User: What is the target, and where is its site?

Model: It is a type 11 methyltransferase from Gammaproteobacteria, or possibly one domain of it. The site spans several β-strands and the neighbouring helices and loops.

User: Here is the target: MISIARNKHPDVNFIHGDICEHQITDKYDFITAWDSIWHVPLNEQRNVITKIVEMLNPGGVFIFSFGGTDEQGEHTNSVMGPEVYYSTLGTHGFLQLFIELGCVIRHLEFDQYPELHTYLIVEQSSV

And the starting 64-residue minibinder: MTEEEKAIEAFAEAMEEHKEEVKKAREDGKEYNFLLILMKLPPGELTEEIANKLKNILLEIFSQ

A model of the two together, with the target as the first chain:
């Protein structure tokens, strides 16, 4: 089950959980997933991205951070604490998918070099 | 206040409210805790300049 939470600002919405099982018909001009998309299971990454792009108005922008590995992958990190699951399509995998979906790549940056933390800015086609 | 200023302020407030939830999701992997923030803007209001301002807010909040 997903929930769409509203805050004090009615033009800003939050979605927690899996969006692929529900039909979301509203459209947005700006979407971001910062430091959270890597918790999506690897086998759902493509579907989640596709759904996000579907939620963009023409000319809308999606900005998100991800693990900028060469290849797709997944792992669990646990050091004396709870296990934390991570996955990524990798830099090439995300770029290929957005291009396949008809988006324009506007910016790609490894913003914590030499760490693999990376972000993309993509834009939905204006036409 | 302009519509652009309102949108930027709303985004900054929303991100500050959810910063702790994002941090907790990184530390606690027991549940799928994927978070999207989604905004509507008046027609023609989203520009490259506005998108860059929103991105810089993200980087500022999460660089700490």
């Amino acid at each position: 089950m997903i929930s769409i939470a509203r805050n004090k600002h009615p033009d800003v919405n939050f979605i927690h959980g899996d969006i692929c099982e529900h039909q979301i018909t509203d459209k947005y001009d700006f979407i971001t997933a910062w430091d959270s998309i890597w918790h999506v299971p690897l086998n759902e990454q493509r579907n989640v991205i596709t759904k996000i792009v579907e939620m963009l108005n023409p000319g809308g922008v999606f900005i998100f951070s991800f693990g900028g590995t060469d290849e797709q992958g997944e792992h669990t990190n646990s050091v004396m604490g709870p296990e934390v699951y991570y996955s990524t399509l990798g830099t090439h995998g995300f770029l290929q998918l957005f291009i396949e979906l008809g988006c324009v790549i506007r910016h790609l940056e490894f913003d914590q070099y030499p760490e693999l933390h990376t972000y993309l800015i993509v834009e939905q086609s204006s036409v | 206040m302009t519509e652009e200023e309102k949108a930027i302020e709303a985004f900054a407030e929303a991100m500050e409210e959810h910063k702790e939830e994002v941090k907790k999701a990184r530390e606690d992997g027991k549940e799928y805790n994927f978070l999207l923030i989604l905004m509507k803007l008046p027609p023609g209001e989203l520009t490259e300049e506005i998108a860059n301002k929103l991105k810089n807010i993200l980087l500022e909040i999460f660089s700490q």

How do they meet?

Model: The binder's strand, residues 35–39, pairs with two target strands, around Ile15 and Thr32, while its two helices pack nearby. All structures and binding verdicts here are computed, not measured. Each mutant is compared with the template, the best binder design so far.

User: What do Ile37→Glu and Lys40→Phe do?

Model: This mutant is a poorer predicted binder. Glu37 loses Ile37's packing on target Phe14, and Phe40 gives up a salt bridge to target Asp26. Several backbone hydrogen bonds also disappear, suggesting looser strand pairing.

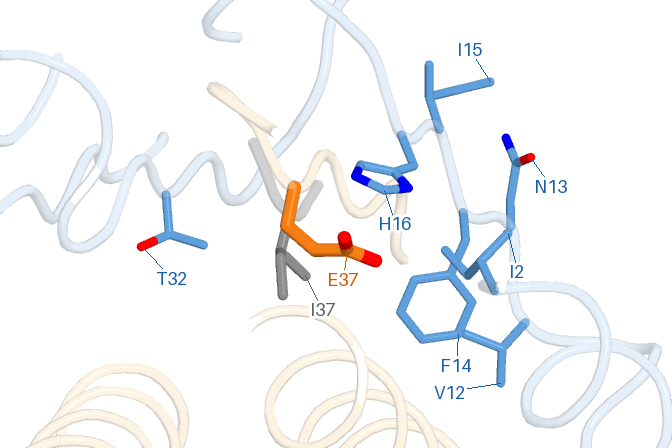
Ile37→Glu near target Phe14 and Thr32, with the old side chain gray, the new one orange and target residues blue. Only one of the repeated predictions is pictured each time, with dashes for its possible hydrogen bonds; the text follows the consensus of the predictions, so the two can differ.

User: And Phe11→Lys with Leu41→Phe?

Model: The pair is predicted to be severely damaging, leaving no reliable pose. In the template, Phe11 rests on target Phe30 and Thr32, and Leu41 on target Asp29. A charge may suit the Phe30 surface poorly, but either substitution could be responsible.

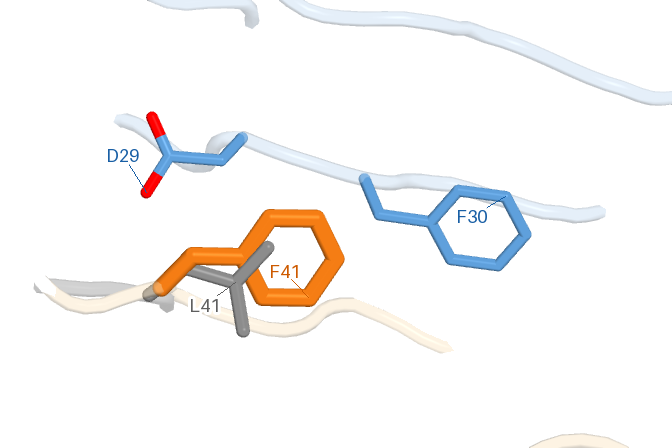
Leu41→Phe beside target Asp29 and Phe30.

User: How about Leu35→Phe and Leu59→Lys?

Model: They are predicted to be tolerated, with no gain, so the template stays. Phe35 trades target Phe14 for packing on Ser36 and keeps His16. Lys59 lies against target Trp34 and Tyr119 as leucine does, plausibly using the hydrocarbon part of its chain.

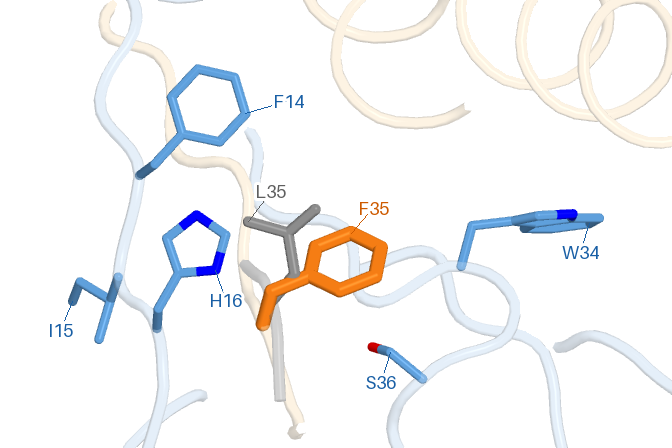
Leu35→Phe with target Phe14, His16 and Ser36.

User: What about Leu35→Tyr and Leu58→Ile?

Model: These are expected to enhance affinity, and both enter the template. Tyr35 leaves target Phe14 but keeps His16 and the backbone bond to Ser36. Ile58 retains target Trp34 and exchanges Ile63 for Phe30 and Thr32. Its branched shape may fit this patch better, though neither substitution is tested alone.

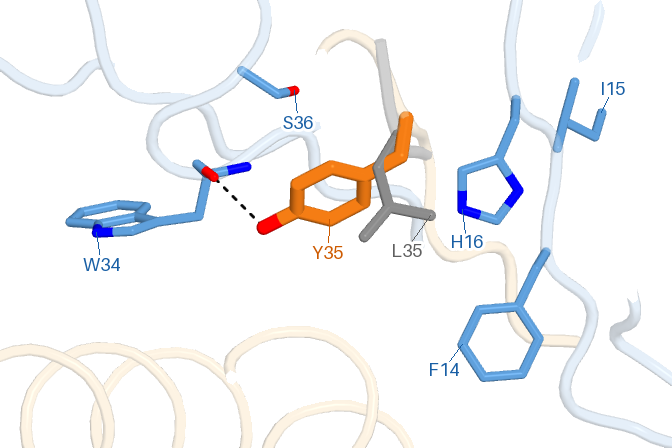
Leu35→Tyr with target Phe14, His16 and Ser36.

User: Glu13→Asp, Glu17→Lys, Leu36→Thr and Ile58→Thr?

Model: The calculation strongly disfavors them. Thr36 loses Leu36's packing on target Ala33 and Ile52, and Thr58 loses target Phe30 and Thr32. Threonine is probably too small and polar for these spots. Asp13 preserves a salt bridge to target Lys8, and position 17 has no stable contact either way.

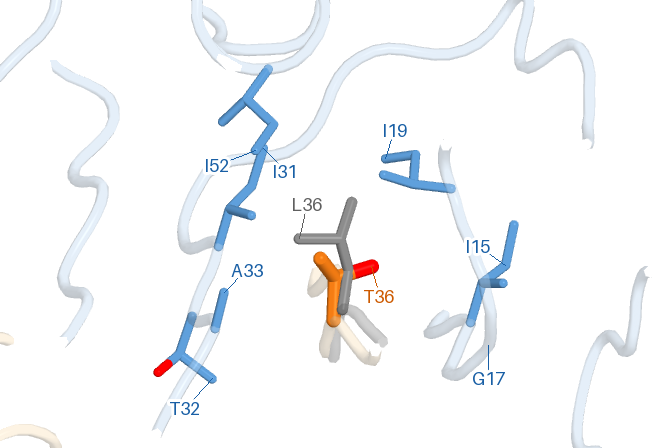
Leu36→Thr among target Ile19, Ala33 and Ile52.

User: What happens with His18→Tyr and Leu41→Pro?

Model: They are expected to reduce affinity. Tyr18 leaves target Phe14 and hydrogen-bonds to Ser36 and the Trp34 backbone. Pro41 loses the backbone bond to target Asp29, as fits a residue with no amide hydrogen. The new bonds apparently do not make up for the losses.

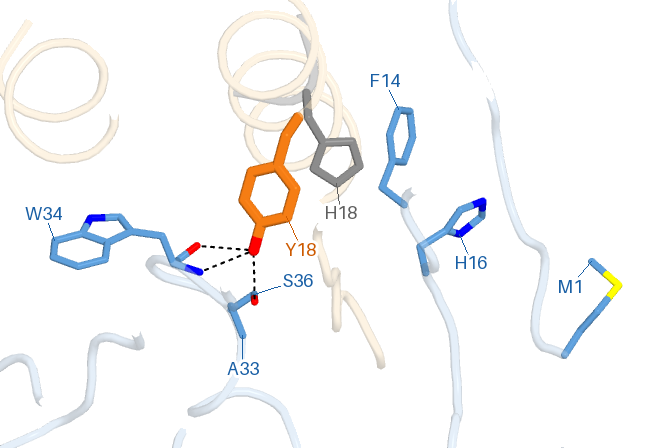
His18→Tyr near target Phe14, Trp34 and Ser36.

User: And Ala10→Val with Lys55→Phe?

Model: The result is a poorer predicted binder. Val10 touches target His9 just as alanine does. Phe55 keeps target Ile63 and gains Trp34 but loses Tyr119 and Ile121, so a rigid ring may cover this surface less well than a flexible lysine.

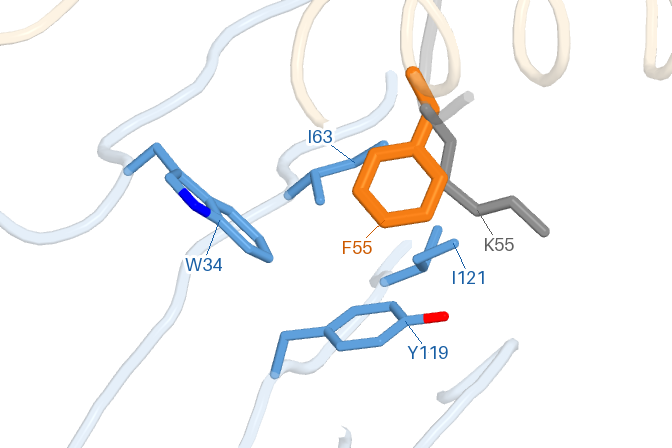
Lys55→Phe with target Trp34, Ile63, Tyr119 and Ile121.

User: How do Ala7→Leu, Arg26→Met, Leu38→Phe and Leu46→Glu fare?

Model: They are predicted to be tolerated, leaving the template unchanged. Phe38 occupies much the same hydrophobic pocket as Leu38, among target Ile15, Tyr28, Ile31 and Met55, though its backbone bond moves from Asn13 to Ile15. Glu46 loses the packing on target Asp29, Gly60 and Val61. Leu7 and Met26 only graze the target.

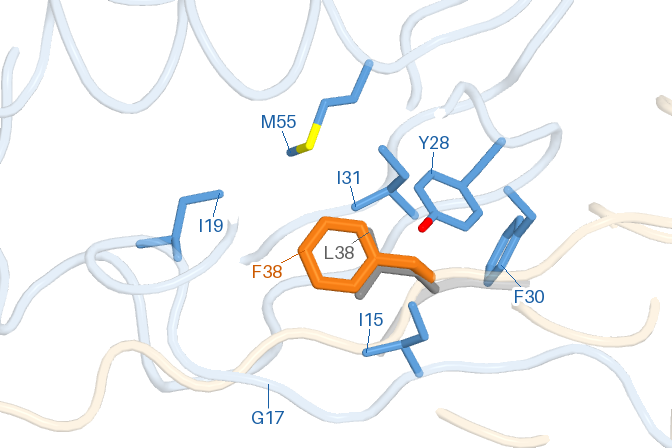
Leu38→Phe among target Ile15, Tyr28, Ile31 and Met55.

User: Glu13→Leu, Met15→Gly, Ile37→Met and Leu59→Ala?

Model: This set is predicted to be damaging. Leu13 cannot form the salt bridge to target Lys8, Ala59 no longer reaches target Tyr119, and Gly15 loses a faint contact and may weaken its helix. Met37 keeps target Phe14 and adds Val12, making it a less obvious cause.

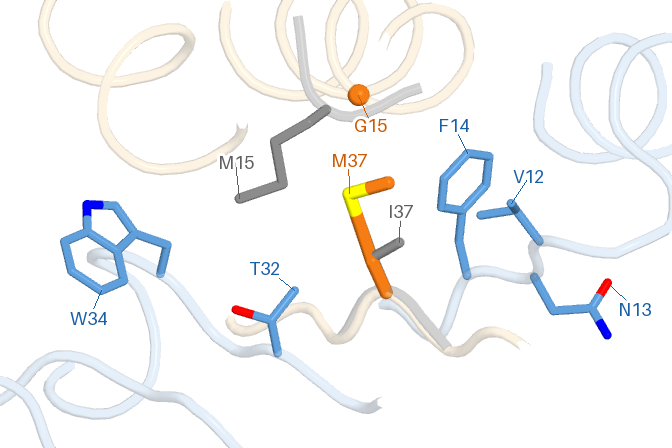
Ile37→Met and Met15→Gly near target Val12, Phe14, Thr32 and Trp34.

User: What of His18→Met and Glu45→Met?

Model: The mutant is a much better predicted binder and becomes the template. Met18 packs on target Phe14, as histidine does, and position 45 has no lasting target contact before or after. Nonpolar methionine may suit the aromatic ring better, but the contacts do not explain so large a gain.

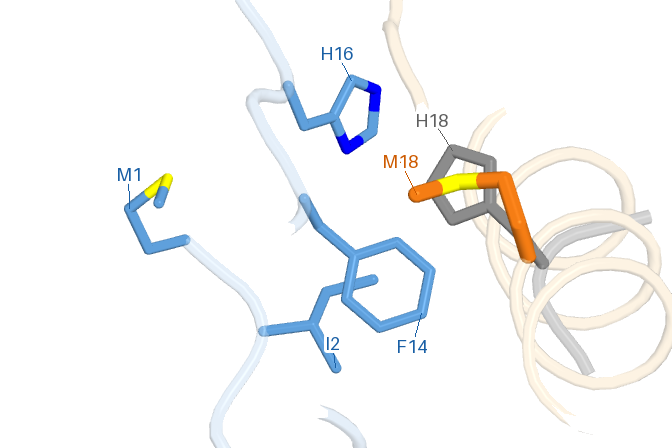
His18→Met near target Phe14 and His16.

User: Met18→Leu, Leu36→His, Lys40→Leu and Leu41→Lys?

Model: These are expected to reduce affinity sharply, and the pose shifts. Polar His36 abandons the pocket of target Ile19, Ile31, Ala33 and Ile52 for His16, and Leu18 also moves from target Phe14 to His16. Lys41 takes over the salt bridge to target Asp26 while Leu40 pairs with Asp29 and Phe30, suggesting that the strand has slipped out of register.

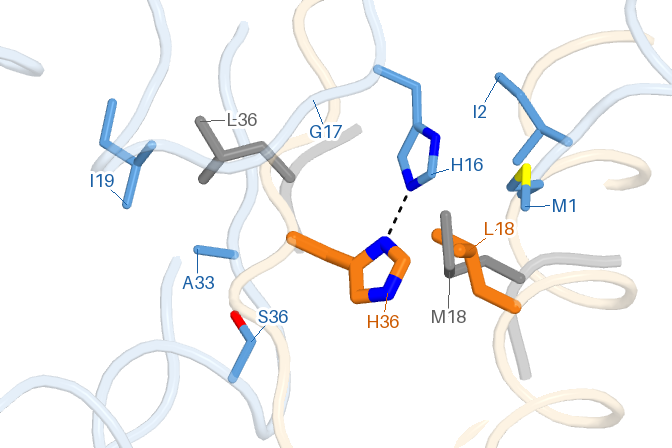
Leu36→His and Met18→Leu near target His16, Ile19 and Ser36.

User: What about Phe11→His, Glu17→Phe, Asn33→Ala and Lys40→Ala?

Model: They are predicted to be highly damaging, with the binder displaced. His11 loses target Phe30 and Thr32, Ala33 loses a hydrogen bond to target His16, and Ala40 loses target Asp11, Asp26 and Tyr28. Phe17 picks up target Ile2, seemingly a poor exchange for those anchors.

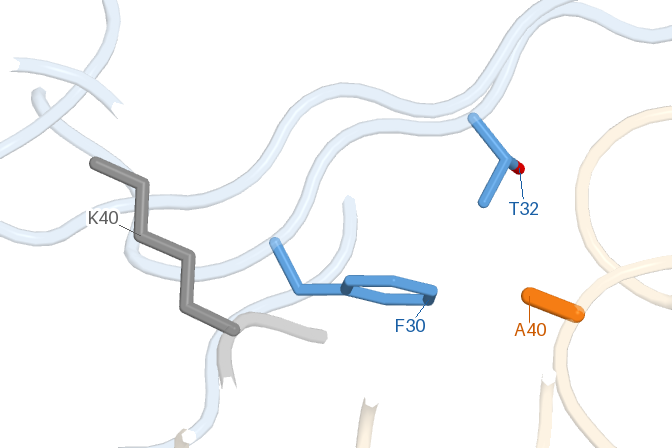
Lys40→Ala near target Phe30 and Thr32, with the old binder laid onto the mutant's pose.

User: And Glu13→Pro, Phe34→Met, Leu41→Ala and Phe62→Ile?

Model: This is a far poorer predicted binder, again in an altered pose. Phe34 sits among target Ile19, Ile37, Val40 and Val48, whereas Met34 only brushes the surface. Ile62 loses target Trp34, and Ala41 keeps just its backbone bond to target Asp29. Pro13 loses a hydrogen bond to target His9 and may distort the first helix.

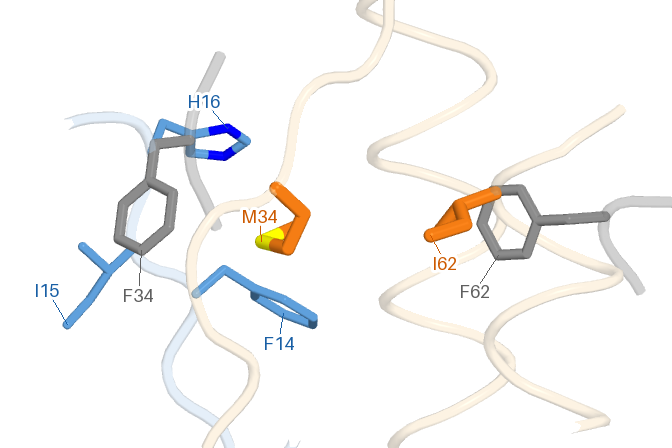
Phe34→Met and Phe62→Ile with target Phe14, Ile15 and His16, the old binder laid onto the mutant's pose.

User: Glu21→Met, Phe34→Lys, Tyr35→His and Phe62→Met?

Model: The combination is predicted to be tolerated, though it does not replace the template. Lys34 leaves most of the hydrophobic pocket to lie on target His39 and Val40. Met21 and His35 lose target His16, while Met62 keeps Trp34. The contacts do not show why this costs so little, but the binder's Phe34 appears replaceable.

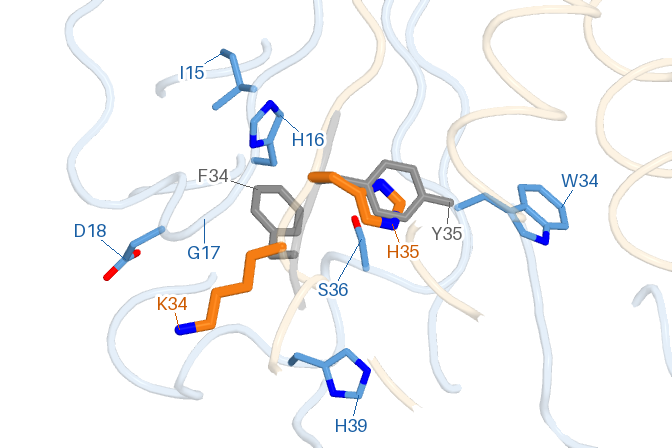
Phe34→Lys and Tyr35→His near target His16, Ser36 and His39.

User: What do Ile37→Leu and Leu41→Ala give?

Model: The calculation disfavors this pair. Leu37 swaps target Phe14 for Val12 and Thr32, and Ala41 still bonds to and touches target Asp29. The binder's Tyr35 loses a hydrogen bond to the target's Trp34 backbone, but no contact clearly accounts for the drop.

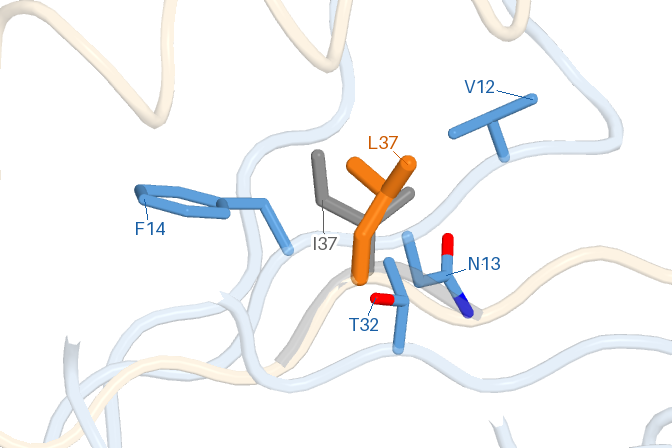
Ile37→Leu with target Val12, Phe14 and Thr32.

User: And Ala10→Glu, Val22→Met, Tyr32→Arg and Ile37→Leu?

Model: This mutant is favored by the calculation, and all four substitutions join the template. Leu37 covers target Val12 and Thr32 as well as Phe14. Arg32 lies on target His39 and Val84, away from tyrosine's site by Gly17 and Asp18. Glu10 stays on target His9, and Met22 makes only glancing contact. Leu37 appears in the previous mutant too, which hints that Ala41 is the liability there, without proving that leucine helps here.

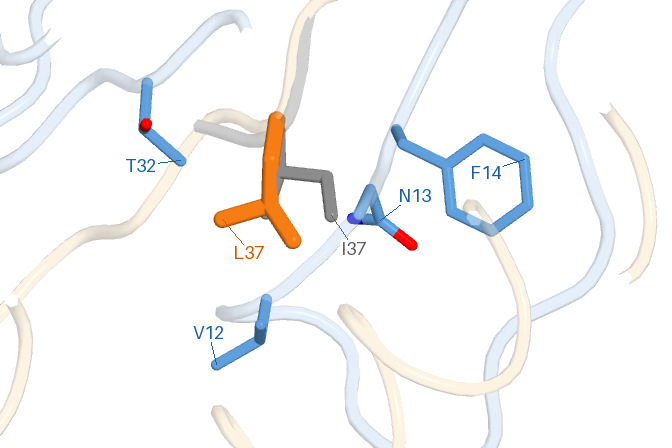
Ile37→Leu against target Val12, Phe14 and Thr32.

User: How about Met18→Leu with Leu59→Tyr?

Model: They are expected to reduce affinity. Leu18 still packs on target Phe14, while Tyr59 keeps target Trp34 but trades Tyr119 for Asp111. The ring may fit poorly there, or leucine may lack methionine's flexibility.

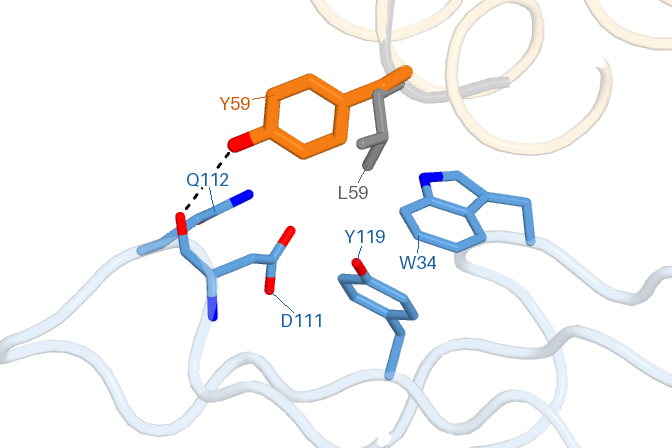
Leu59→Tyr with target Trp34, Asp111 and Tyr119.

User: Glu10→Pro, Phe11→Lys, Glu17→Phe and Arg32→Ser?

Model: These are predicted to be severely damaging, and no dependable pose emerges. In the template, these positions touch target His9, Phe30, Phe14 and His39, respectively. Lys11 is shared with the other mutant lacking a credible pose, making it a suspect, though proline could also disrupt the helix.

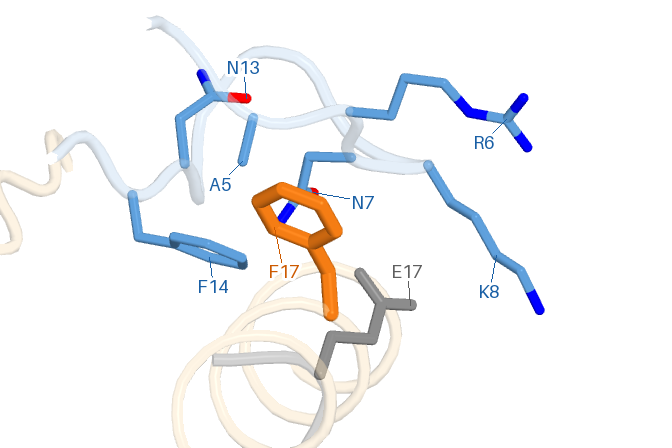
Glu17→Phe near target Lys8 and Phe14, with the mutant laid onto the template's pose.

User: Which design comes out best?

Model: The one carrying Ala10→Glu, His18→Met, Val22→Met, Tyr32→Arg, Leu35→Tyr, Ile37→Leu, Glu45→Met and Leu58→Ile. It is a far better predicted binder than the start, with a confidently modelled interface.

Its sequence is: MTEEEKAIEEFAEAMEEMKEEMKKAREDGKERNFYLLLMKLPPGMLTEEIANKLKNIILEIFSQ

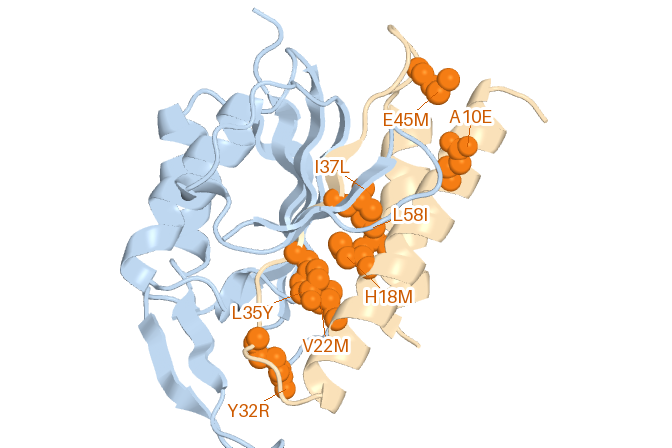
The final complex, with the target pale blue, the binder pale orange and side chains that differ from the start as orange spheres.

User: So what does this target want from a binder?

Model: The predictions favor a strand that bonds to both target strands and carries mostly hydrophobic side chains. That means leucine at binder position 36 against target Ile19, Ile31 and Ile52, an aliphatic residue at 37 over Phe14, and leucine or phenylalanine at 38 near Tyr28. Just beyond the strand, they favor Lys40 for target Asp26 and Leu41 against target Asp29.

On the helices, they favor Phe11 and Ile58 on target Phe30 and Thr32, Met18 on target Phe14, and flexible or aliphatic chains at 55 and 59 reaching target Tyr119. Binder positions 34, 35 and 46 appear more forgiving.

The calculation disfavors mutants with polar residues at 11 or 36, replacements for Lys40 or Leu41, rings at 55 or 59, or proline in the first helix. Every substitution comes with others, so these preferences remain inferences.